# Side-chain swaps in a minibinder against UPF0235 protein AEB_P2312

The site on AEB_P2312, a UPF0235 protein from Sphingomonadales, posed a mixed chemical problem. A short helix carried nonpolar side chains among charged ones, and nearby loops exposed polar backbone. A binder had to cover the nonpolar surface without leaving buried polar groups unpaired.

Target sequence: MARRRIPMPSAIEIRALADREGRLVLRATPNASADAILLPSQAGGLELLVRTTATAEGGKANEAILRLLAHALGQPVSSIQIVRGETGRTKVVRIGQPRG

Starting 77-residue binder: HRFSLGFSREELRREFEELFEEIDDPREAREVMRRLRGLLRRRARAEGVSGEEWREFERHMNEAFAEFMRRLRERAQ

All structures and binding outcomes described here were computed, not measured. Each design was built on and compared with the baseline, the best binder up to that point. Target residues are labelled as such, and all others belong to the binder.

## 1. E11Y/L40D/R43I/E47G

Glu11 grazed the target's tail, Leu40 touched target Ala16, Arg43 hydrogen-bonded to the backbone of target Leu17 and Ala18, and Glu47 paired with target Arg20. The variant was expected to bind far more weakly than the starting binder. No reliable pose emerged. Burying an aspartate and losing polar contacts were plausible causes, but no swap was isolated.

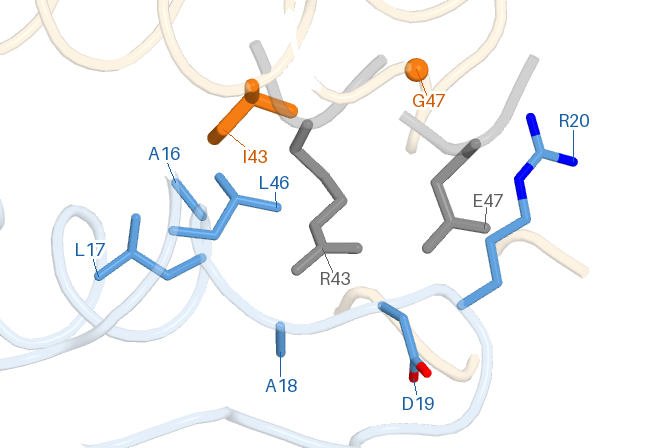
R43I and E47G near target residues Ala16 to Arg20, with old side chains gray, new ones orange and target residues blue. Here and below, any dashes link polar atoms that lie close in one sampled model; the text counts only contacts that most of the models share.

## 2. L40F

Leu40, in helix 2, rested against target Ala16. Modelled binding moved upward, and this design became the baseline. Phe40 touched both target Ala16 and Ile12, suggesting that the ring covered more nonpolar surface in this setting.

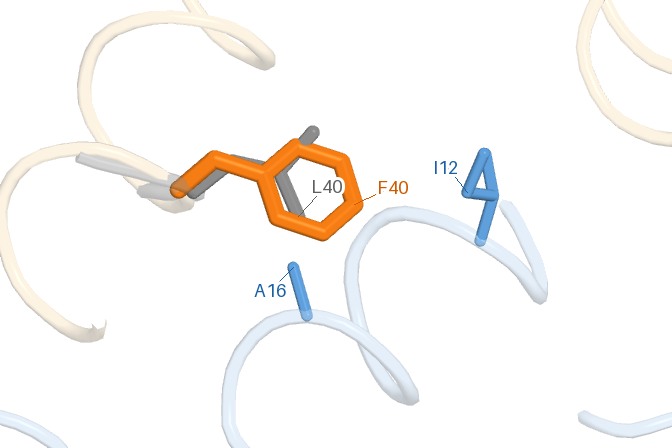
L40F with target Ile12 and Ala16.

## 3. L39R

The binder's Leu39, also in helix 2, contacted target Glu13 and target Leu39. The prediction read as a large loss for binding. The complex could not be placed reliably, perhaps because a charged group suited this packing position poorly, even near a glutamate.

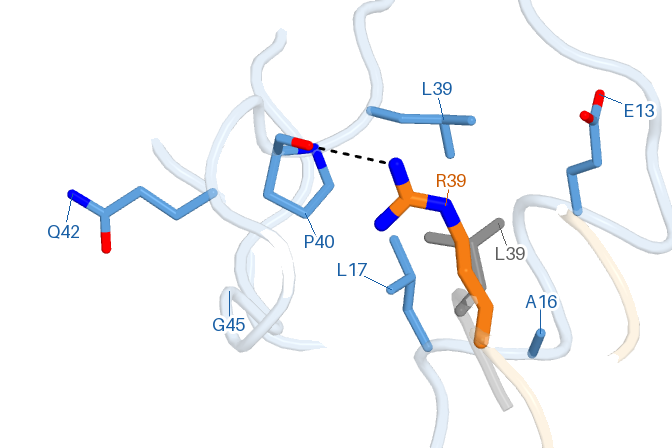
L39R with target Glu13, Ala16, Leu17 and Leu39.

## 4. R35L

Arg35, in helix 2, formed a salt bridge with target Glu13 and touched target Leu39. With R35L, predicted binding ranked below the baseline. The binder adopted a different pose, with Leu35 against target Arg23 and Val92, so the charge pair had probably helped to orient it.

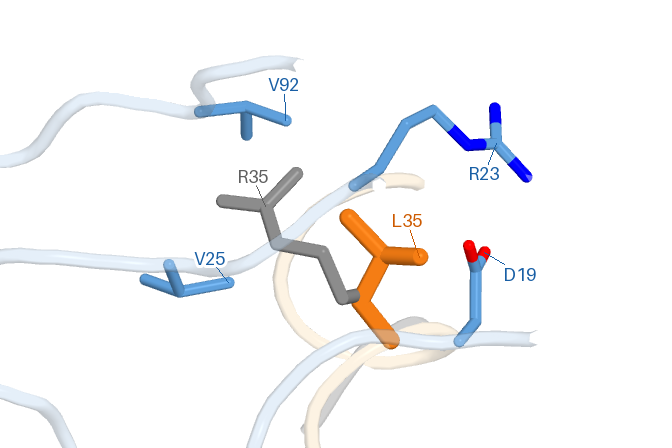
R35L with target Arg23 and Val92, the old binder laid onto the new pose.

## 5. F20G

Phe20, in helix 1, made no consistent contact with the target. Computed affinity rose, and F20G was carried forward. Gly20 also lay outside the interface, but Val32, Leu39 and Arg43 gained contacts with target Glu13, Ala16 and Leu46, respectively, while Leu19 and Phe40 left target Ile12. Removing the ring may have let the helices settle differently.

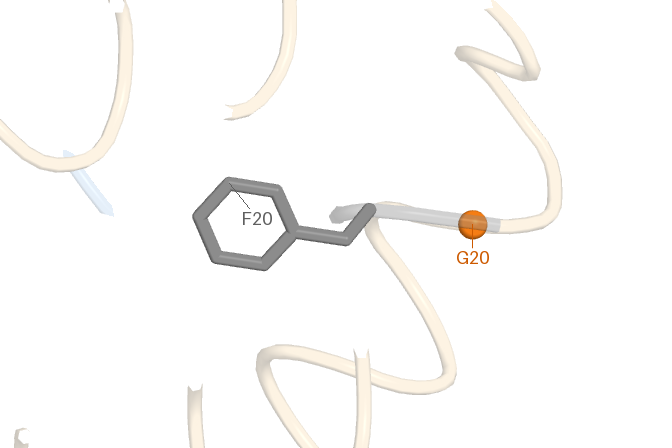
F20G, with no target residue near enough to draw.

## 6. R43F

Arg43, in helix 2, now hydrogen-bonded to the backbone of target Ala16 and Ala18 and touched target Leu17 and Leu46. Much weaker binding was expected of the variant. In a shifted pose, Phe43 lay against target Ala16, Leu17 and Leu46. Nonpolar contact apparently could not replace the hydrogen bonds.

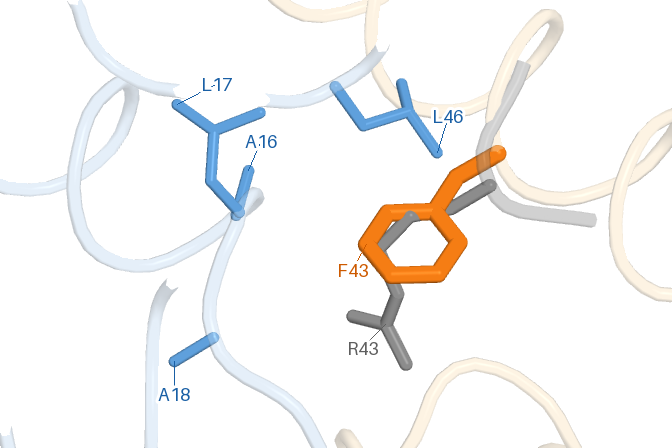
R43F with target Ala16, Leu17, Ala18 and Leu46.

## 7. F3Y/E15M/F16H/L19G

Phe3 had no regular target partner. In helix 1, Glu15 and Phe16 touched target Ile12, Glu15 also paired with target Arg15, and Leu19 brushed target Ser10. In the model, binding moved sharply downward. No dependable pose remained. Disruption around target Ile12 was a possible cause, though the swaps' effects could not be separated.

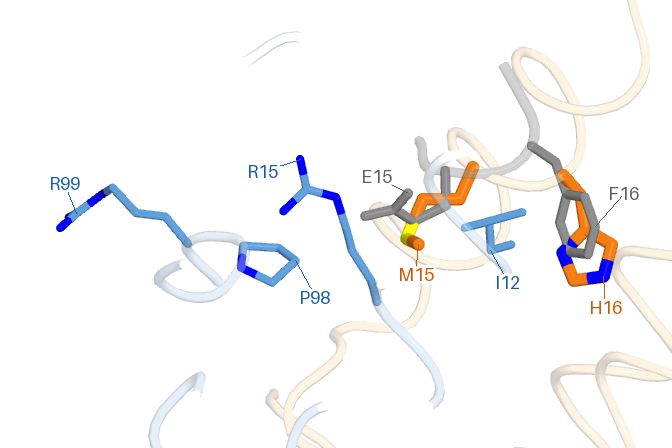
E15M and F16H with target Ile12, Arg15, Pro98 and Arg99.

## 8. F16W

Phe16 sat against target Ile12. The swap amounted to a predicted loss for binding. Trp16 held no lasting target contact, although Glu22 gained a salt bridge with target Arg5. The indole was probably too bulky to sit as the phenyl ring had.

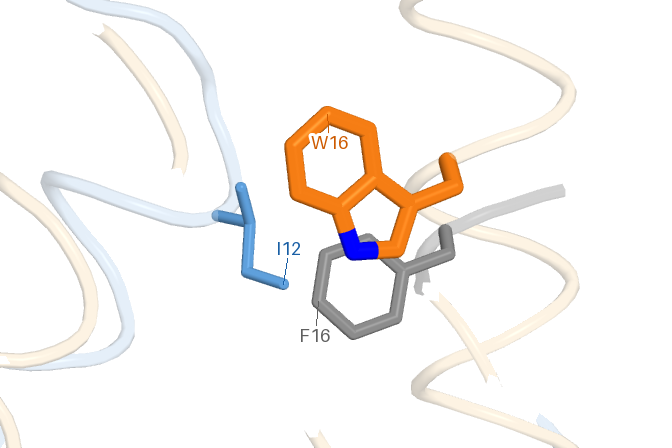
F16W with target Ile12.

## 9. V32I

Val32, in helix 2, touched target Glu13. The variant ranked alongside the baseline in predicted binding and was not retained. Ile32 made the same contact, so the extra carbon appeared to add little.

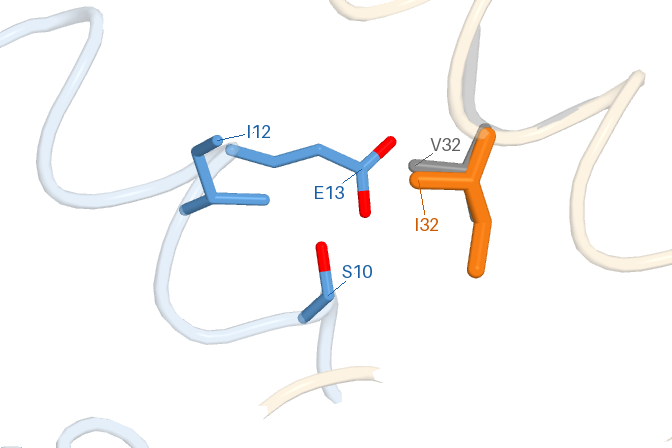
V32I with target Ser10, Ile12 and Glu13.

## 10. S4A

Ser4, in the N-terminal loop, hydrogen-bonded through its backbone to target Arg20. With alanine there, computed affinity rose, and the swap joined the baseline. Ala4 had no persistent target contact, while Glu22 now touched target Ser10 and hydrogen-bonded to the backbone of target Ala11. Phe7, Arg35 and Leu36 lost some packing. The benefit seemed indirect, as local contacts did not explain it.

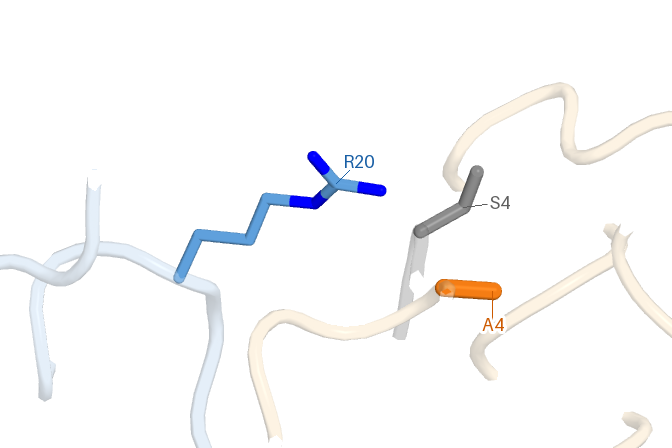
S4A with target Arg20.

## 11. L5I

Leu5, in the same loop, only skimmed target Arg20 and Arg99. The variant was expected to bind more weakly than the baseline. Ile5 still grazed target Arg20, but Glu22 lost its target contacts and Arg43 left target Leu46, despite gains at Ala4, Leu36 and Leu39. Branching nearer the backbone may have altered the loop and the binder's seating.

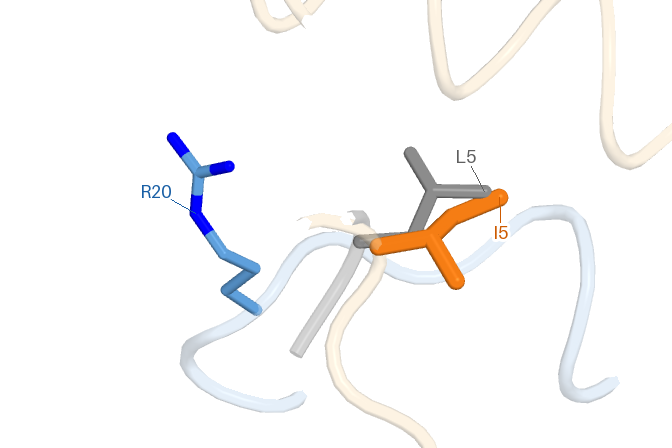
L5I with target Arg20.

## 12. F40I

Phe40 by now rested only on target Ala16. Modelled binding moved neither up nor down appreciably, and phenylalanine stayed. Ile40 kept that contact, suggesting that either hydrophobic side chain sufficed once the ring no longer reached target Ile12.

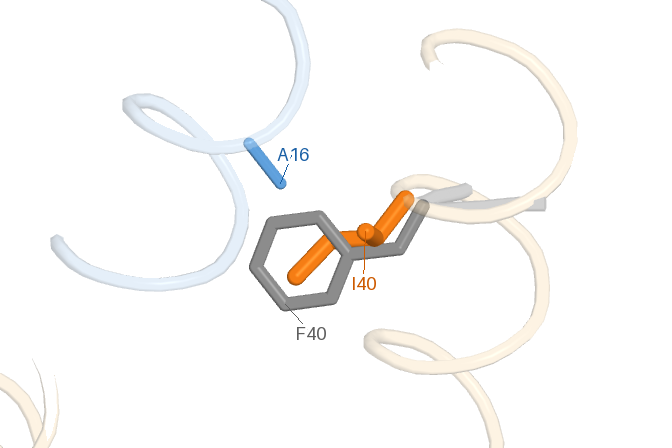
F40I with target Ala16.

## 13. F16W

This swap recurred on the baseline containing S4A, where Phe16 still touched target Ile12. It registered as a large predicted loss. Trp16 again lost that contact, and Glu22 disengaged from target Ser10 and Ala11, consistent with an oversized ring displacing helix 1.

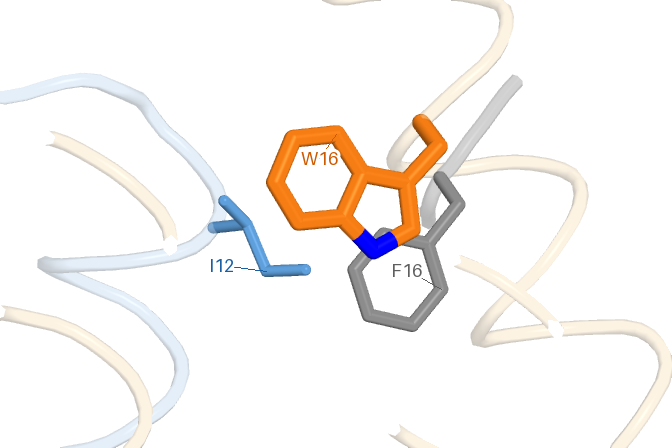
F16W beside target Ile12.

## 14. E22G

Glu22, in helix 1, touched target Ser10 and hydrogen-bonded to the backbone of target Ala11. The variant ranked far below the baseline in predicted binding. Gly22 kept neither contact. The carboxylate had plausibly capped the start of the target helix, and glycine may also have loosened the binder's own helix.

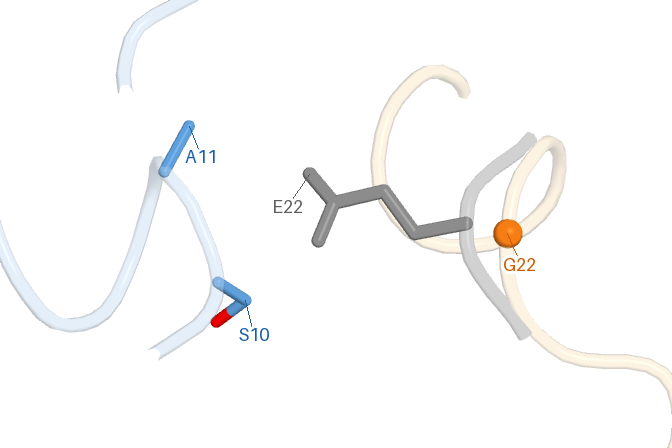
E22G with target Ser10 and Ala11.

## 15. E15L

Glu15 lay against target Ile12 and Arg15, forming a salt bridge with the latter. With leucine there, computed affinity fell steeply. Leu15 retained only target Ile12, while Phe16 and Glu22 lost their target contacts. The position probably needed a polar tip to engage target Arg15.

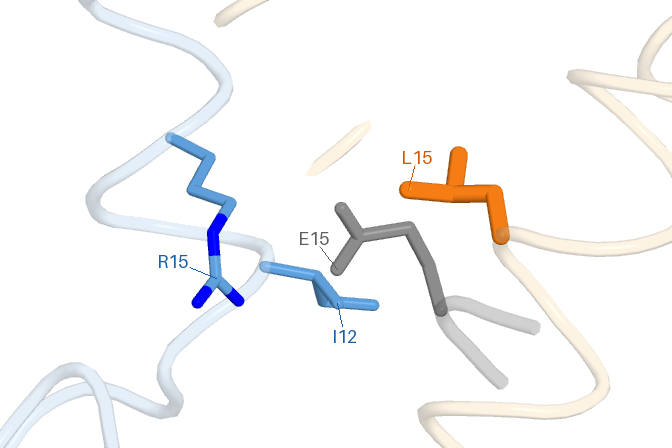
E15L with target Ile12 and Arg15.

## 16. F7Y/E15Q/E47D/E56R

Phe7 grazed target Arg99, Glu15 engaged target Ile12 and Arg15, Glu47 brushed target Asp19 and Arg20, and Glu56 in helix 3 had no regular target partner. The variant was expected to bind more tightly and became the baseline.

Tyr7 met target Pro98, and Gln15 kept target Ile12 while hydrogen-bonding to target Arg15. Asp47 remained marginal and Arg56 unengaged. Elsewhere, Arg14 gained a hydrogen bond to the backbone of target Arg99, while Glu22 largely released the target. A better hold on the target's tail may have helped, but no single swap could be credited.

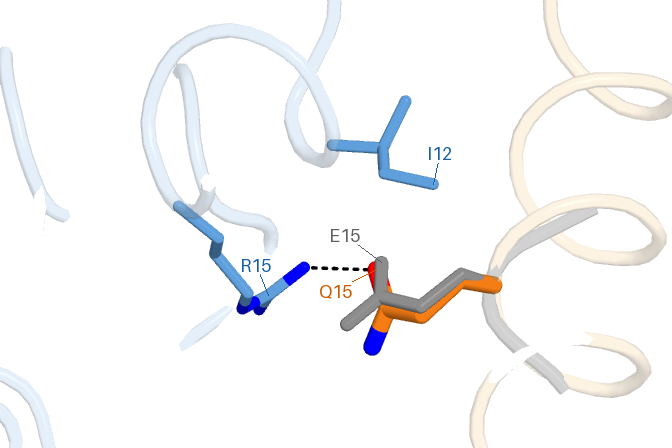
E15Q with target Ile12 and Arg15.

## 17. R2K/E18F/E22L/L39H

Arg2 hydrogen-bonded to the backbone of target Pro98, Glu18 paired with target Arg15, Glu22 skimmed target Ser10 and Ala11, and Leu39 contacted target Glu13 and target Leu39. Modelled binding moved far downward. No trustworthy pose was found. The lost carboxylates or the more polar residue at position 39 could each have contributed.

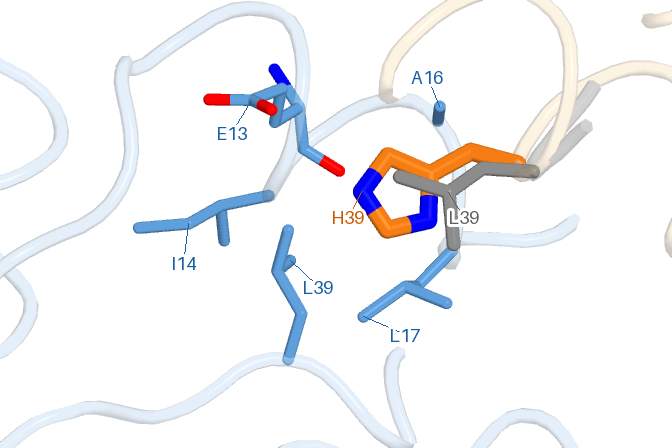
L39H with target Glu13, Ala16, Leu17 and Leu39, the variant laid onto the earlier design's pose.

## The final binder and the target's preferences

Design 16 was the best overall, carrying S4A/F7Y/E15Q/F20G/L40F/E47D/E56R. Its predicted binding ranked far above that of the starting binder, and its interface was modelled with confidence.

Final sequence: HRFALGYSREELRRQFEELGEEIDDPREAREVMRRLRGLFRRRARADGVSGEEWRRFERHMNEAFAEFMRRLRERAQ

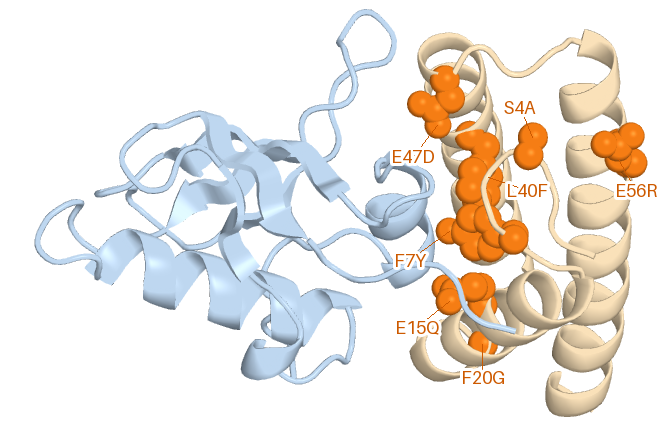
The final complex, with the target pale blue, the binder pale orange and side chains that differ from the start as orange spheres.

The predictions favored a hydrophobic center, with Phe16, Leu36, Leu39 and Phe40 covering target Ile12, Glu13, Ala16 and target Leu39. Isoleucine was tolerated at positions 32 and 40. Around that center, they favored polar partners: Arg35 for target Glu13, Arg43 for the target backbone near Leu17, and glutamate or glutamine at position 15 for target Arg15. Glu18 also paired with that arginine, Arg42 held the backbone around target Ser41, and Arg2, Tyr7, Glu11 and Arg14 met the target's tail, although none of these was tested alone. Small residues at positions 4 and 20 helped, apparently indirectly.

The predictions disfavored tryptophan at position 16, arginine at 39, isoleucine at 5, and the nonpolar replacements tried at 15, 35 and 43. Glycine at 22 was also costly, although the final binder made little direct use of Glu22.